User: How does an antibody grip a site where a run of aspartates lies beside aromatic and aliphatic side chains? The target is a DUF551 domain-containing protein from Enterobacteriaceae.

Target sequence: MGWIKCSDKLPDDDDFVLIWPLPDFGVELHVGQYGCFGKKGHGWYAQVYEHYSGVEFHPIVVTHWQPLPEPPTE

Starting antibody Fv: VH: QVQLVQSGAEVKKPGASVKVSCKASGYLFLLYNVHWVRQAPGQGLEWMGRIMPMNGDAKYAPRLQDRVTMTRDTSTSTVYMELSSLRSEDTAVYYCARSNGLGLDYWGQGTTVTVSS VL: DVVMTQSPLSLPVTLGQPASISCKSSQSLVDSNGQNRLNWFQQRPGQSPRRLIYWASTRASGVPDRFSGSGSGTDFTLKISRVEAEDVGVYYCMQTLQRPRTFGQGTRLEIK

Predicted structure:
């Protein structure tokens, strides 16, 4: 399965998916969620580790997504 | 290979609680939400809620939210569903299912919970 | 909650013949992008449910092309072009537009 345009289809709420473009803030995981996370409204978010508050949901811009790949079988 | 293996059948009395486990293997446990769906004998499917293993956040069906708790143990890649104040109508097969952004793609084998009337 | 209503509830079919299952929702399942948030599942006797269709008409990986989904808004249909013996089971539609997710009551397909 290739990249899916967010303007065409959106993933199920809250599920982790691969995202494009990648956020400019440093994370190793290129994964986002489409959902409603607190007061920030319904939209695309990445989880970000904040030193004193732990994991927070930061709004991001996503144009394409796809499901996470299956792990290798070998 | 992706597997969701659930705990064994349970027999309970009304007013008791039951805690069903669902052990995940073959994928990145923290990155896939898990839903719980139950099926009473001869009946259809009822969505109970879902848990996000990354942070433990859970959302429940409003009909059940006062009685259901979903938790996870990241060290064993296991999610749990606990249902309290059991009634005879809670007799059902309970399924866990993984969500991949497109829907519920892998399901556990089911756990039969029987509440004696 | 969105109420999902399936018909028929029981569907006896001759091997090799087509089958058609209707699913109607109490409100539109169209999301902000115009996609219908409707899934179809198959549950064979004694087995867990298996996803067949998502987004109303997209077959899941590994699902034979004799299964097809159609419809929009509030009216949806699952079709099996030629019923095979392994198709015996109960078929459910499920909406994913809002929480709680809700299922139709199921359609039992049997070979007559």
């Amino acid at each position: 399965m290739g990249w899916i345009k967010c303007s065409d289809k959106l993933p199920d709420d809250d599920d982790f998916v691969l995202i494009w473009p990648l956020p400019d803030f440093g994370v190793e995981l290129h994964v986002g969620q489409y959902g409603c996370f607190g007061k920030k409204g319904h939209g695309w978010y990445a989880q970000v580790y904040e030193h004193y508050s732990g994991v927070e949901f930061h709004p991001i811009v996503v144009t394409h997504w796809q499901p996470l790949p299956e792990p290798p079988t070998e | 290979q992706v597997q969701l293996v659930q705990s064994g059948a349970e027999v309970k009395k009304p007013g008791a609680s039951v805690k069903v486990s669902c052990k995940a293997s073959g994928y990145l446990f923290l990155l896939y939400n898990v839903h719980w769906v139950r099926q009473a004998p001869g009946q259809g499917l009822e969505w109970m809620g879902r848990i996000m293993p990354m942070n433990g956040d859970a959302k429940y069906a409003p009909r059940l939210q006062d009685r259901v708790t979903m938790t996870r143990d990241t060290s064993t890649s296991t999610v749990y569903m606990e249902l309290s104040s059991l009634r005879s109508e809670d007799t059902a097969v309970y399924y866990c299912a993984r969500s991949n952004g497109l829907g519920l793609d892998y399901w556990g084998q089911g756990t039969t919970v029987t509440v004696s009337s | 909650d969105v109420v999902m209503t399936q018909s028929p509830l029981s569907l006896p079919v001759t091997l090799g013949q087509p089958a058609s299952i209707s699913c109607k929702s109490s409100q539109s399942l169209v999301d902000s992008n115009g996609q219908n948030r409707l899934n179809w599942f198959q549950q064979r006797p004694g087995q867990s449910p298996r996803r067949l269709i998502y987004w109303a008409s997209t077959r899941a990986s590994g699902v034979p092309d004799r299964f097809s989904g159609s419809g929009s808004g509030t009216d949806f249909t699952l079709k099996i072009s030629r019923v095979e013996a392994e198709d015996v089971g109960v078929y459910y539609c499920m909406q994913t537009l809002q929480r709680p997710r809700t299922f139709g009551q199921g359609t039992r397909l049997e070979i007559k």

Reply: Burying carboxylates strips away their water, so a binder must offer hydrogen bonds or countercharges while also fitting the nonpolar surface. All structures and outcomes here are computed predictions, with nothing measured in a lab. Numbering is sequential along each chain, and the parent sequence means the best design so far.

User: What does heavy-chain L102->I do? This CDR-H3 leucine rests against target W65 and P67.

Reply: It is predicted to be neutral, so the parent sequence stays. Isoleucine keeps those partners and also reaches target M1, suggesting that either branched hydrocarbon fits.

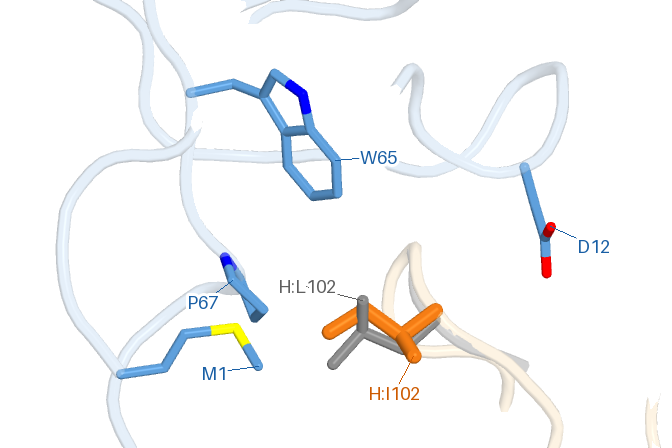
Heavy-chain L102->I near target M1, W65 and P67, with the old side chain gray, the new one orange and target residues blue. Only one of the repeated predictions is pictured each time, with dashes for its possible hydrogen bonds; a bond that most other predictions lack is treated as absent in the text.

User: What about heavy-chain L30->M with M52->H? L30 grazes target F16, and M52 lies against it.

Reply: The mutant comes out behind in the prediction. H52 still meets F16 and hydrogen-bonds to target Q33, while M30 remains peripheral. A polar ring may suit F16 less than flexible methionine does, though neither substitution is isolated.

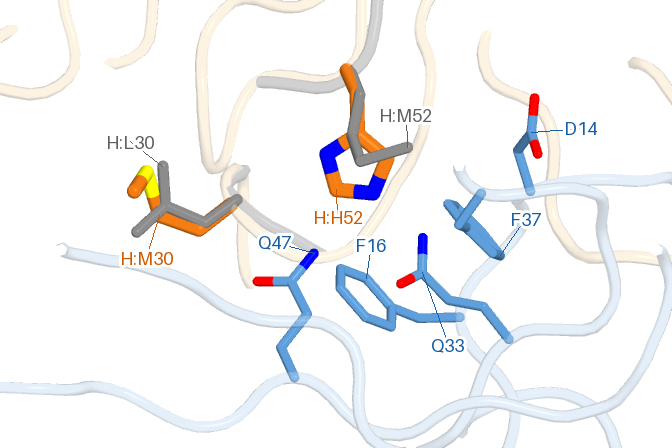
Heavy-chain M52->H and L30->M, with target F16, Q33 and Q47.

User: And light-chain R101->K, where the CDR-L3 arginine only brushes target D13?

Reply: Predicted binding is essentially unchanged, and arginine stays. Lysine forms salt bridges with target D12 and D13, and heavy-chain N33, H35 and S99 gain contacts with D13. However, heavy-chain R50 loses its packing against target D14, and heavy-chain G103 its hydrogen bond to D12, so gains and losses may cancel.

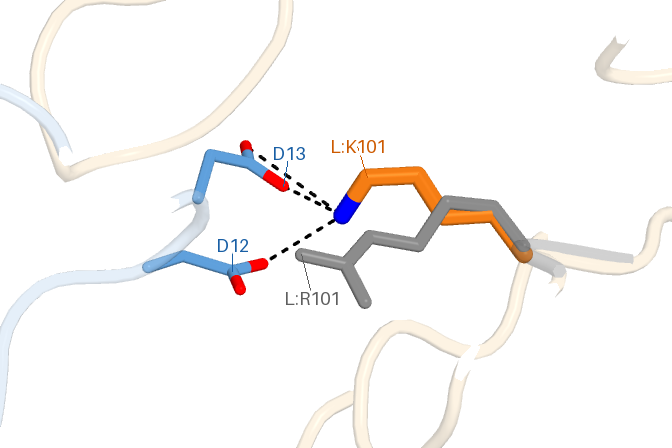
Light-chain R101->K, with target D12 and D13.

User: Heavy-chain N33, in CDR-H1, hydrogen-bonds to target D15 and the D14 backbone. What happens with N33->R?

Reply: The modelled interface deteriorates sharply. No reliable binding arrangement emerges, so contacts cannot explain why. Arginine may be too long for a spot where a compact amide fits, despite its complementary charge.

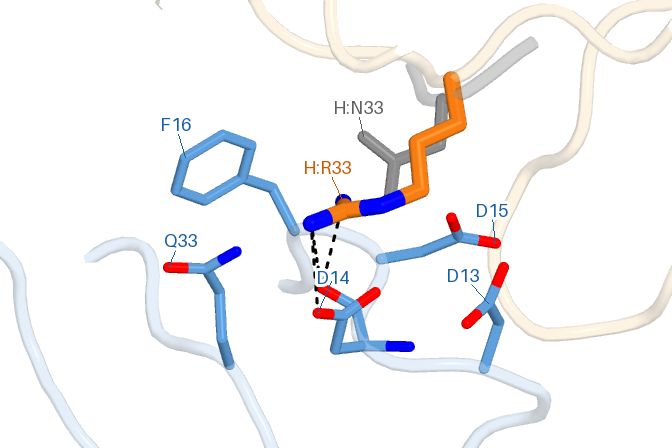
Heavy-chain N33->R, with target D13, D14 and D15.

User: How about heavy-chain Y27->D with L31->I? Y27 has no lasting target contact, while L31 touches target F16 and L68.

Reply: Predicted binding is weaker. D27 finds no steady partner, and I31 keeps L68 but loses F16. Branching nearer the backbone may limit its reach, although D27 could also disturb the loop.

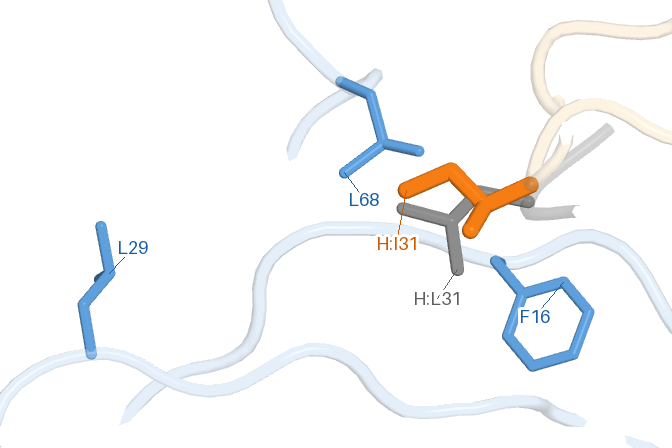
Heavy-chain L31->I, with target F16, L29 and L68.

User: What if heavy-chain L102->Y replaces the leucine against target W65 and P67?

Reply: That is predicted to be deleterious. The complex cannot be placed with confidence, so it is only a guess that tyrosine is too bulky or polar here.

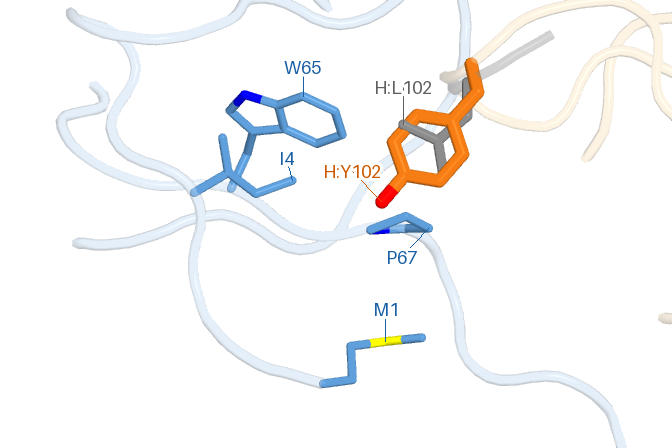
Heavy-chain L102->Y, with target I4, W65 and P67.

User: And heavy-chain L102->Q at that same patch, together with Y32->L, whose tyrosine leans on target L68?

Reply: This mutant falls behind in the prediction, again without a dependable geometry. Glutamine may be too polar for the patch, or the loss of the ring at position 32 may matter.

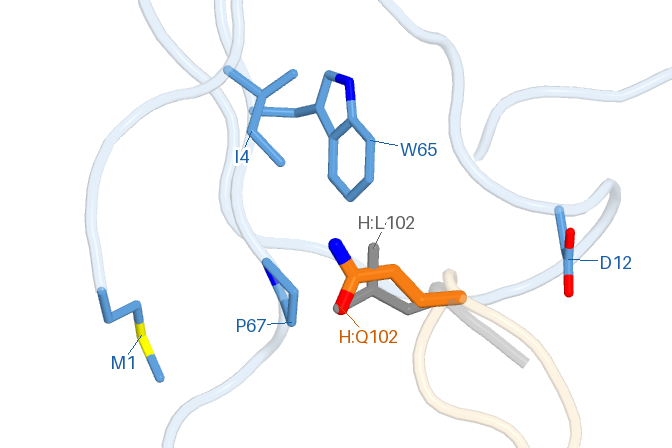
Heavy-chain L102->Q, with target D12, W65 and P67.

User: Heavy-chain M54, in CDR-H2, contacts target F16. What does M54->E do?

Reply: The modelled interface holds level, and the substitution is not kept. Glutamate still lies against F16 and hydrogen-bonds to target Q47, while light-chain Q35 gains a bond to the target L10 backbone. The polar contacts may offset the cost of placing a carboxylate near an acidic surface.

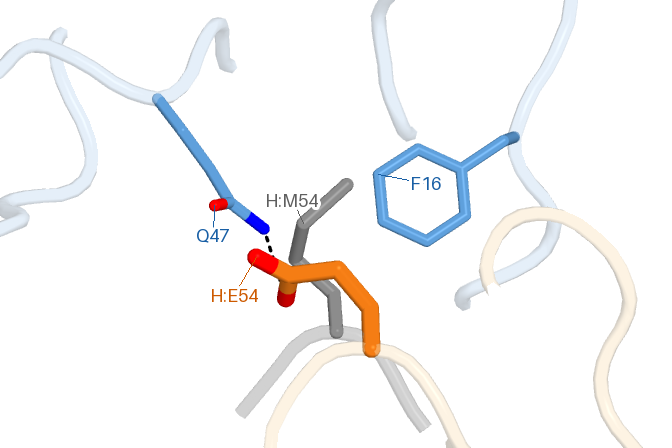
Heavy-chain M54->E, with target F16 and Q47.

User: What about heavy-chain N33->K with light-chain Q35->N? N33 bonds to target D14 and D15, and Q35 lies along target K9.

Reply: The pair is predicted to be deleterious. K33 makes salt bridges with D14 and D15 and bonds to the target D13 backbone, while N35 hydrogen-bonds to target K9 and the D8 backbone. Heavy-chain R50 loses its packing against D14. Like arginine, lysine may crowd this spot, but the light-chain substitution could share the blame.

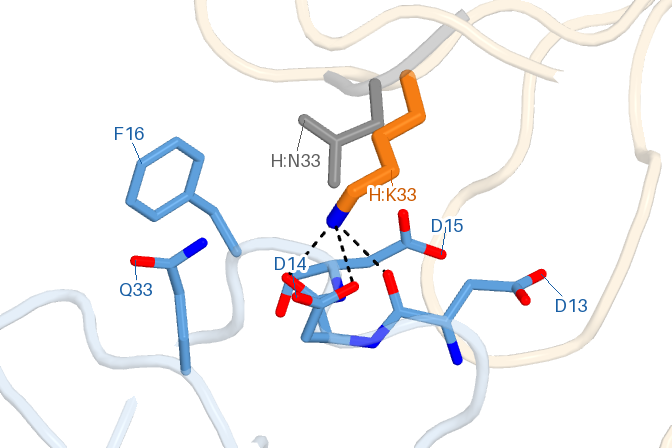
Heavy-chain N33->K, with target D13, D14 and D15.

User: Heavy-chain R98 and Y106, in CDR-H3, both skim target E70. How do R98->K and Y106->H fare together?

Reply: The modelled interface deteriorates. K98 has no steady target contact, H106 stays marginal, and heavy-chain L31 loses target F16. The original residues may help position the loops, though their roles cannot be separated.

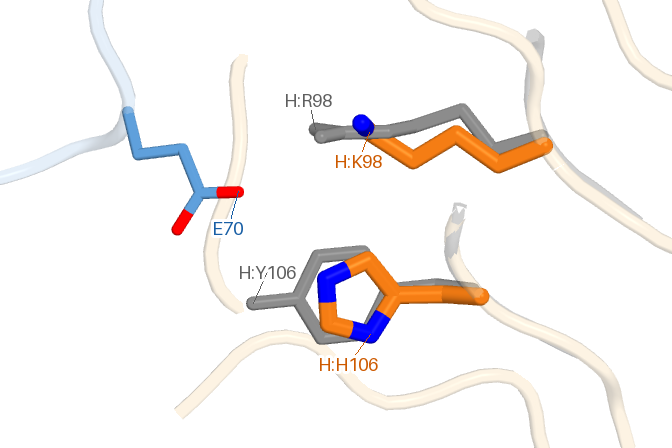
Heavy-chain Y106->H and R98->K, with target E70.

User: What of heavy-chain M54->F with light-chain N33->K? M54 meets target F16, while this CDR-L1 asparagine touches target L10 and hydrogen-bonds to the C6 backbone.

Reply: Predicted binding is stronger, and this mutant becomes the parent sequence. F54 spreads across target F16, Q47 and V55. Light-chain K33 gives up the backbone bond and lies against target S7 and L10. The ring may cover more surface, and lysine may suit the target's overall negative charge, but neither can be credited alone.

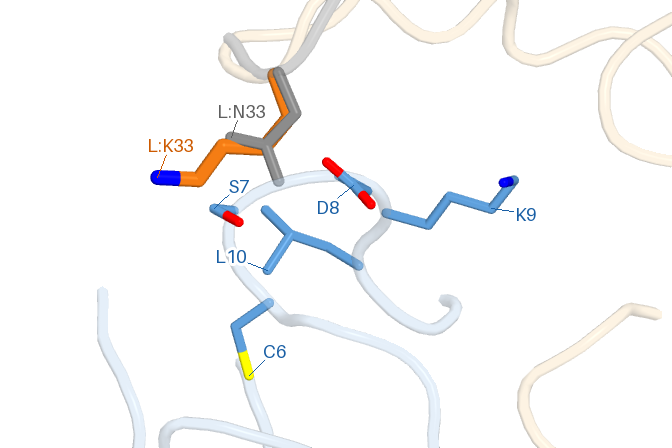
Light-chain N33->K, with target C6, S7 and L10.

User: On that parent sequence, what about heavy-chain S99->N with light-chain T96->R? S99 hydrogen-bonds to target D15, and T96 just reaches target D12.

Reply: It comes out behind in the prediction. N99 bonds to D12 and D15, and R96 forms a salt bridge with D12. Yet heavy-chain G103 loses its backbone bond to D12, and heavy-chain L102 leaves target W65. The larger side chains may displace CDR-H3.

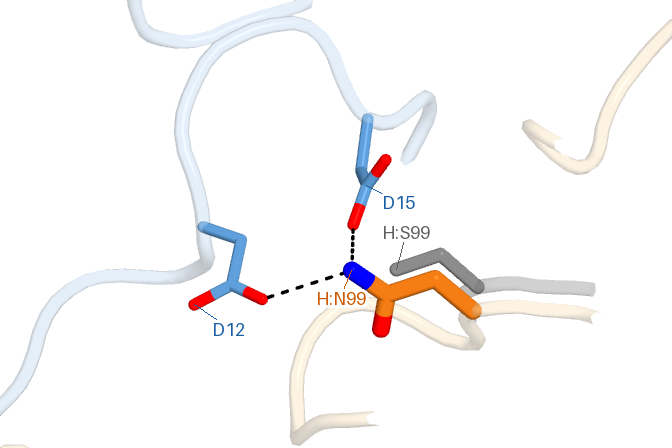
Heavy-chain S99->N, with target D12 and D15.

User: And heavy-chain L31->F, where leucine spans target F16 and L68?

Reply: The modelled interface improves, so F31 joins the parent sequence. Phenylalanine keeps the same partners, although heavy-chain M52 loses a contact with target D14. The broader ring probably fills the nonpolar space between F16 and L68 more completely.

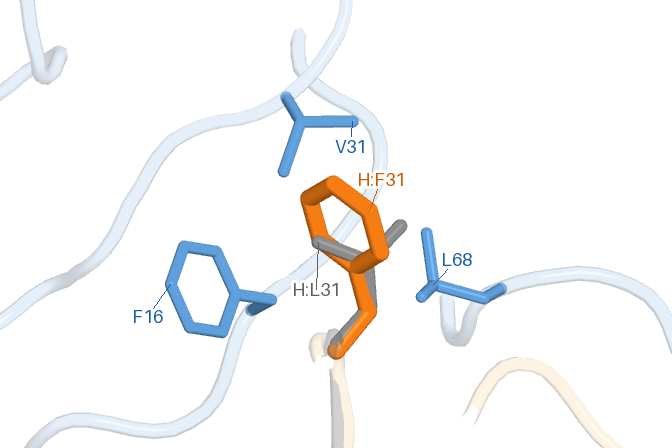
Heavy-chain L31->F, with target F16, V31 and L68.

User: Heavy-chain N100, in CDR-H3, makes only glancing contact with target D15 and P67. What does N100->G do?

Reply: It is predicted to be neutral, and the parent sequence keeps asparagine. Glycine sits at the fringe of target D15, F16, V17 and P67, suggesting that the amide side chain contributes little.

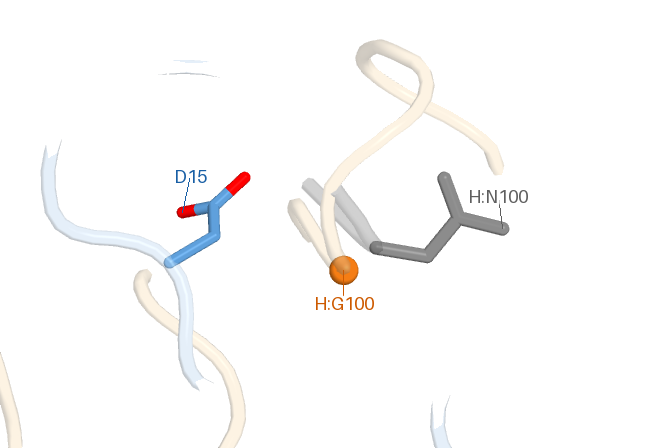
Heavy-chain N100->G, with target D15.

User: What happens with heavy-chain F31->L plus M52->Q? F31 touches target F16 and L68, and M52 touches target F16 and Q33.

Reply: Predicted binding is much weaker. L31 retains only L68. Q52 stays against F16 and hydrogen-bonds to target Q47 and the D14 backbone, and heavy-chain N55 also bonds to Q47. Undoing the favorable phenylalanine probably explains part of the drop, and a polar residue at 52 may further erode the nonpolar cover over F16.

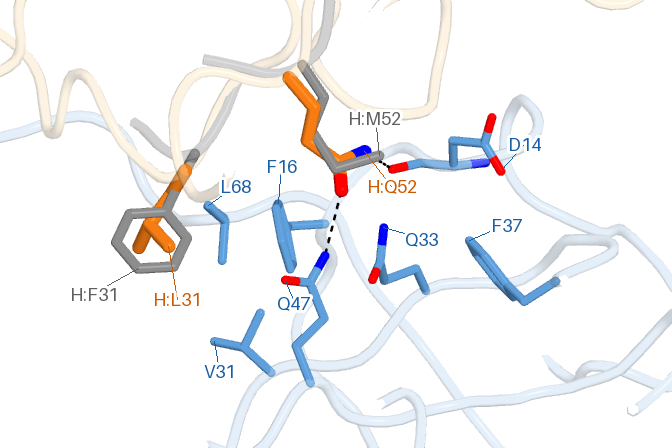
Heavy-chain M52->Q and F31->L, with target D14, F16, Q47 and L68.

User: How about heavy-chain Y32->F with R50->N? Y32 rests on target L68, while R50, in CDR-H2, lies against target D14 and forms a salt bridge with it.

Reply: The combination is predicted to be deleterious. F32 keeps L68, but N50 has no lasting contact with the target. Heavy-chain K59 picks up a salt bridge with D14, perhaps an incomplete replacement for arginine, though the missing tyrosine hydroxyl could also matter.

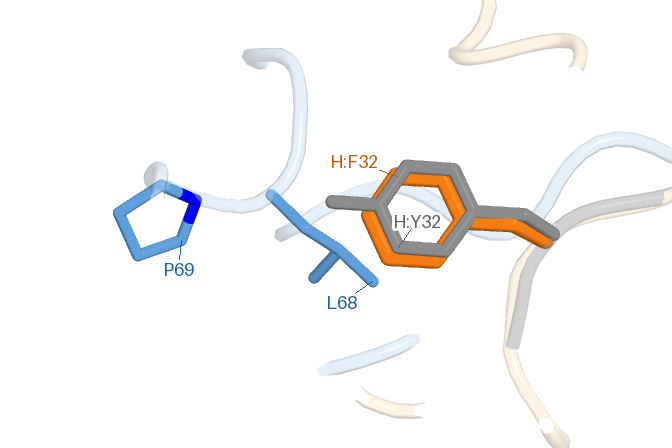
Heavy-chain Y32->F, with target L68 and P69.

User: Which design is best overall, and what does this target want from a binder?

Reply: The best carries heavy-chain L31->F and M54->F with light-chain N33->K. It comes out far ahead of the starting design in the prediction, with a confidently modelled interface.

Final antibody Fv: VH: QVQLVQSGAEVKKPGASVKVSCKASGYLFLFYNVHWVRQAPGQGLEWMGRIMPFNGDAKYAPRLQDRVTMTRDTSTSTVYMELSSLRSEDTAVYYCARSNGLGLDYWGQGTTVTVSS VL: DVVMTQSPLSLPVTLGQPASISCKSSQSLVDSKGQNRLNWFQQRPGQSPRRLIYWASTRASGVPDRFSGSGSGTDFTLKISRVEAEDVGVYYCMQTLQRPRTFGQGTRLEIK

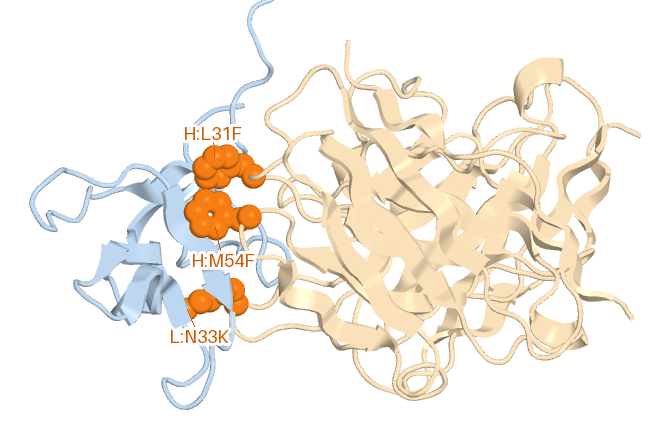
The whole final complex, with the target pale blue, the binder pale orange and the side chains that differ from the start as orange spheres.

The predictions favor nonpolar cover over target F16 and L68, from heavy-chain F31, Y32, M52 and F54, with the clearest evidence for the ring at 31. Against target W65 and P67, they favor leucine or isoleucine at heavy-chain 102.

Along the target's acidic loop, they favor compact hydrogen-bond donors: heavy-chain N33 and S99 for D15, and the backbones of G101 and G103 for D12. Heavy-chain R50 and light-chain R99 supply countercharge for target D14, light-chain R37 for target D12, and heavy-chain R98 for target E70. Light-chain K33, Q35 and W55 together cover target S7, K9 and L10.

The predictions argue against long basic side chains at heavy-chain 33 and tyrosine at heavy-chain 102. Less certainly, because the substitutions come in pairs, they also disfavor polar residues at heavy-chain 52 and 102, enlarging heavy-chain S99, and losing heavy-chain R50. Extra salt bridges or hydrogen bonds bring no predicted gain here when they come at the expense of existing contacts.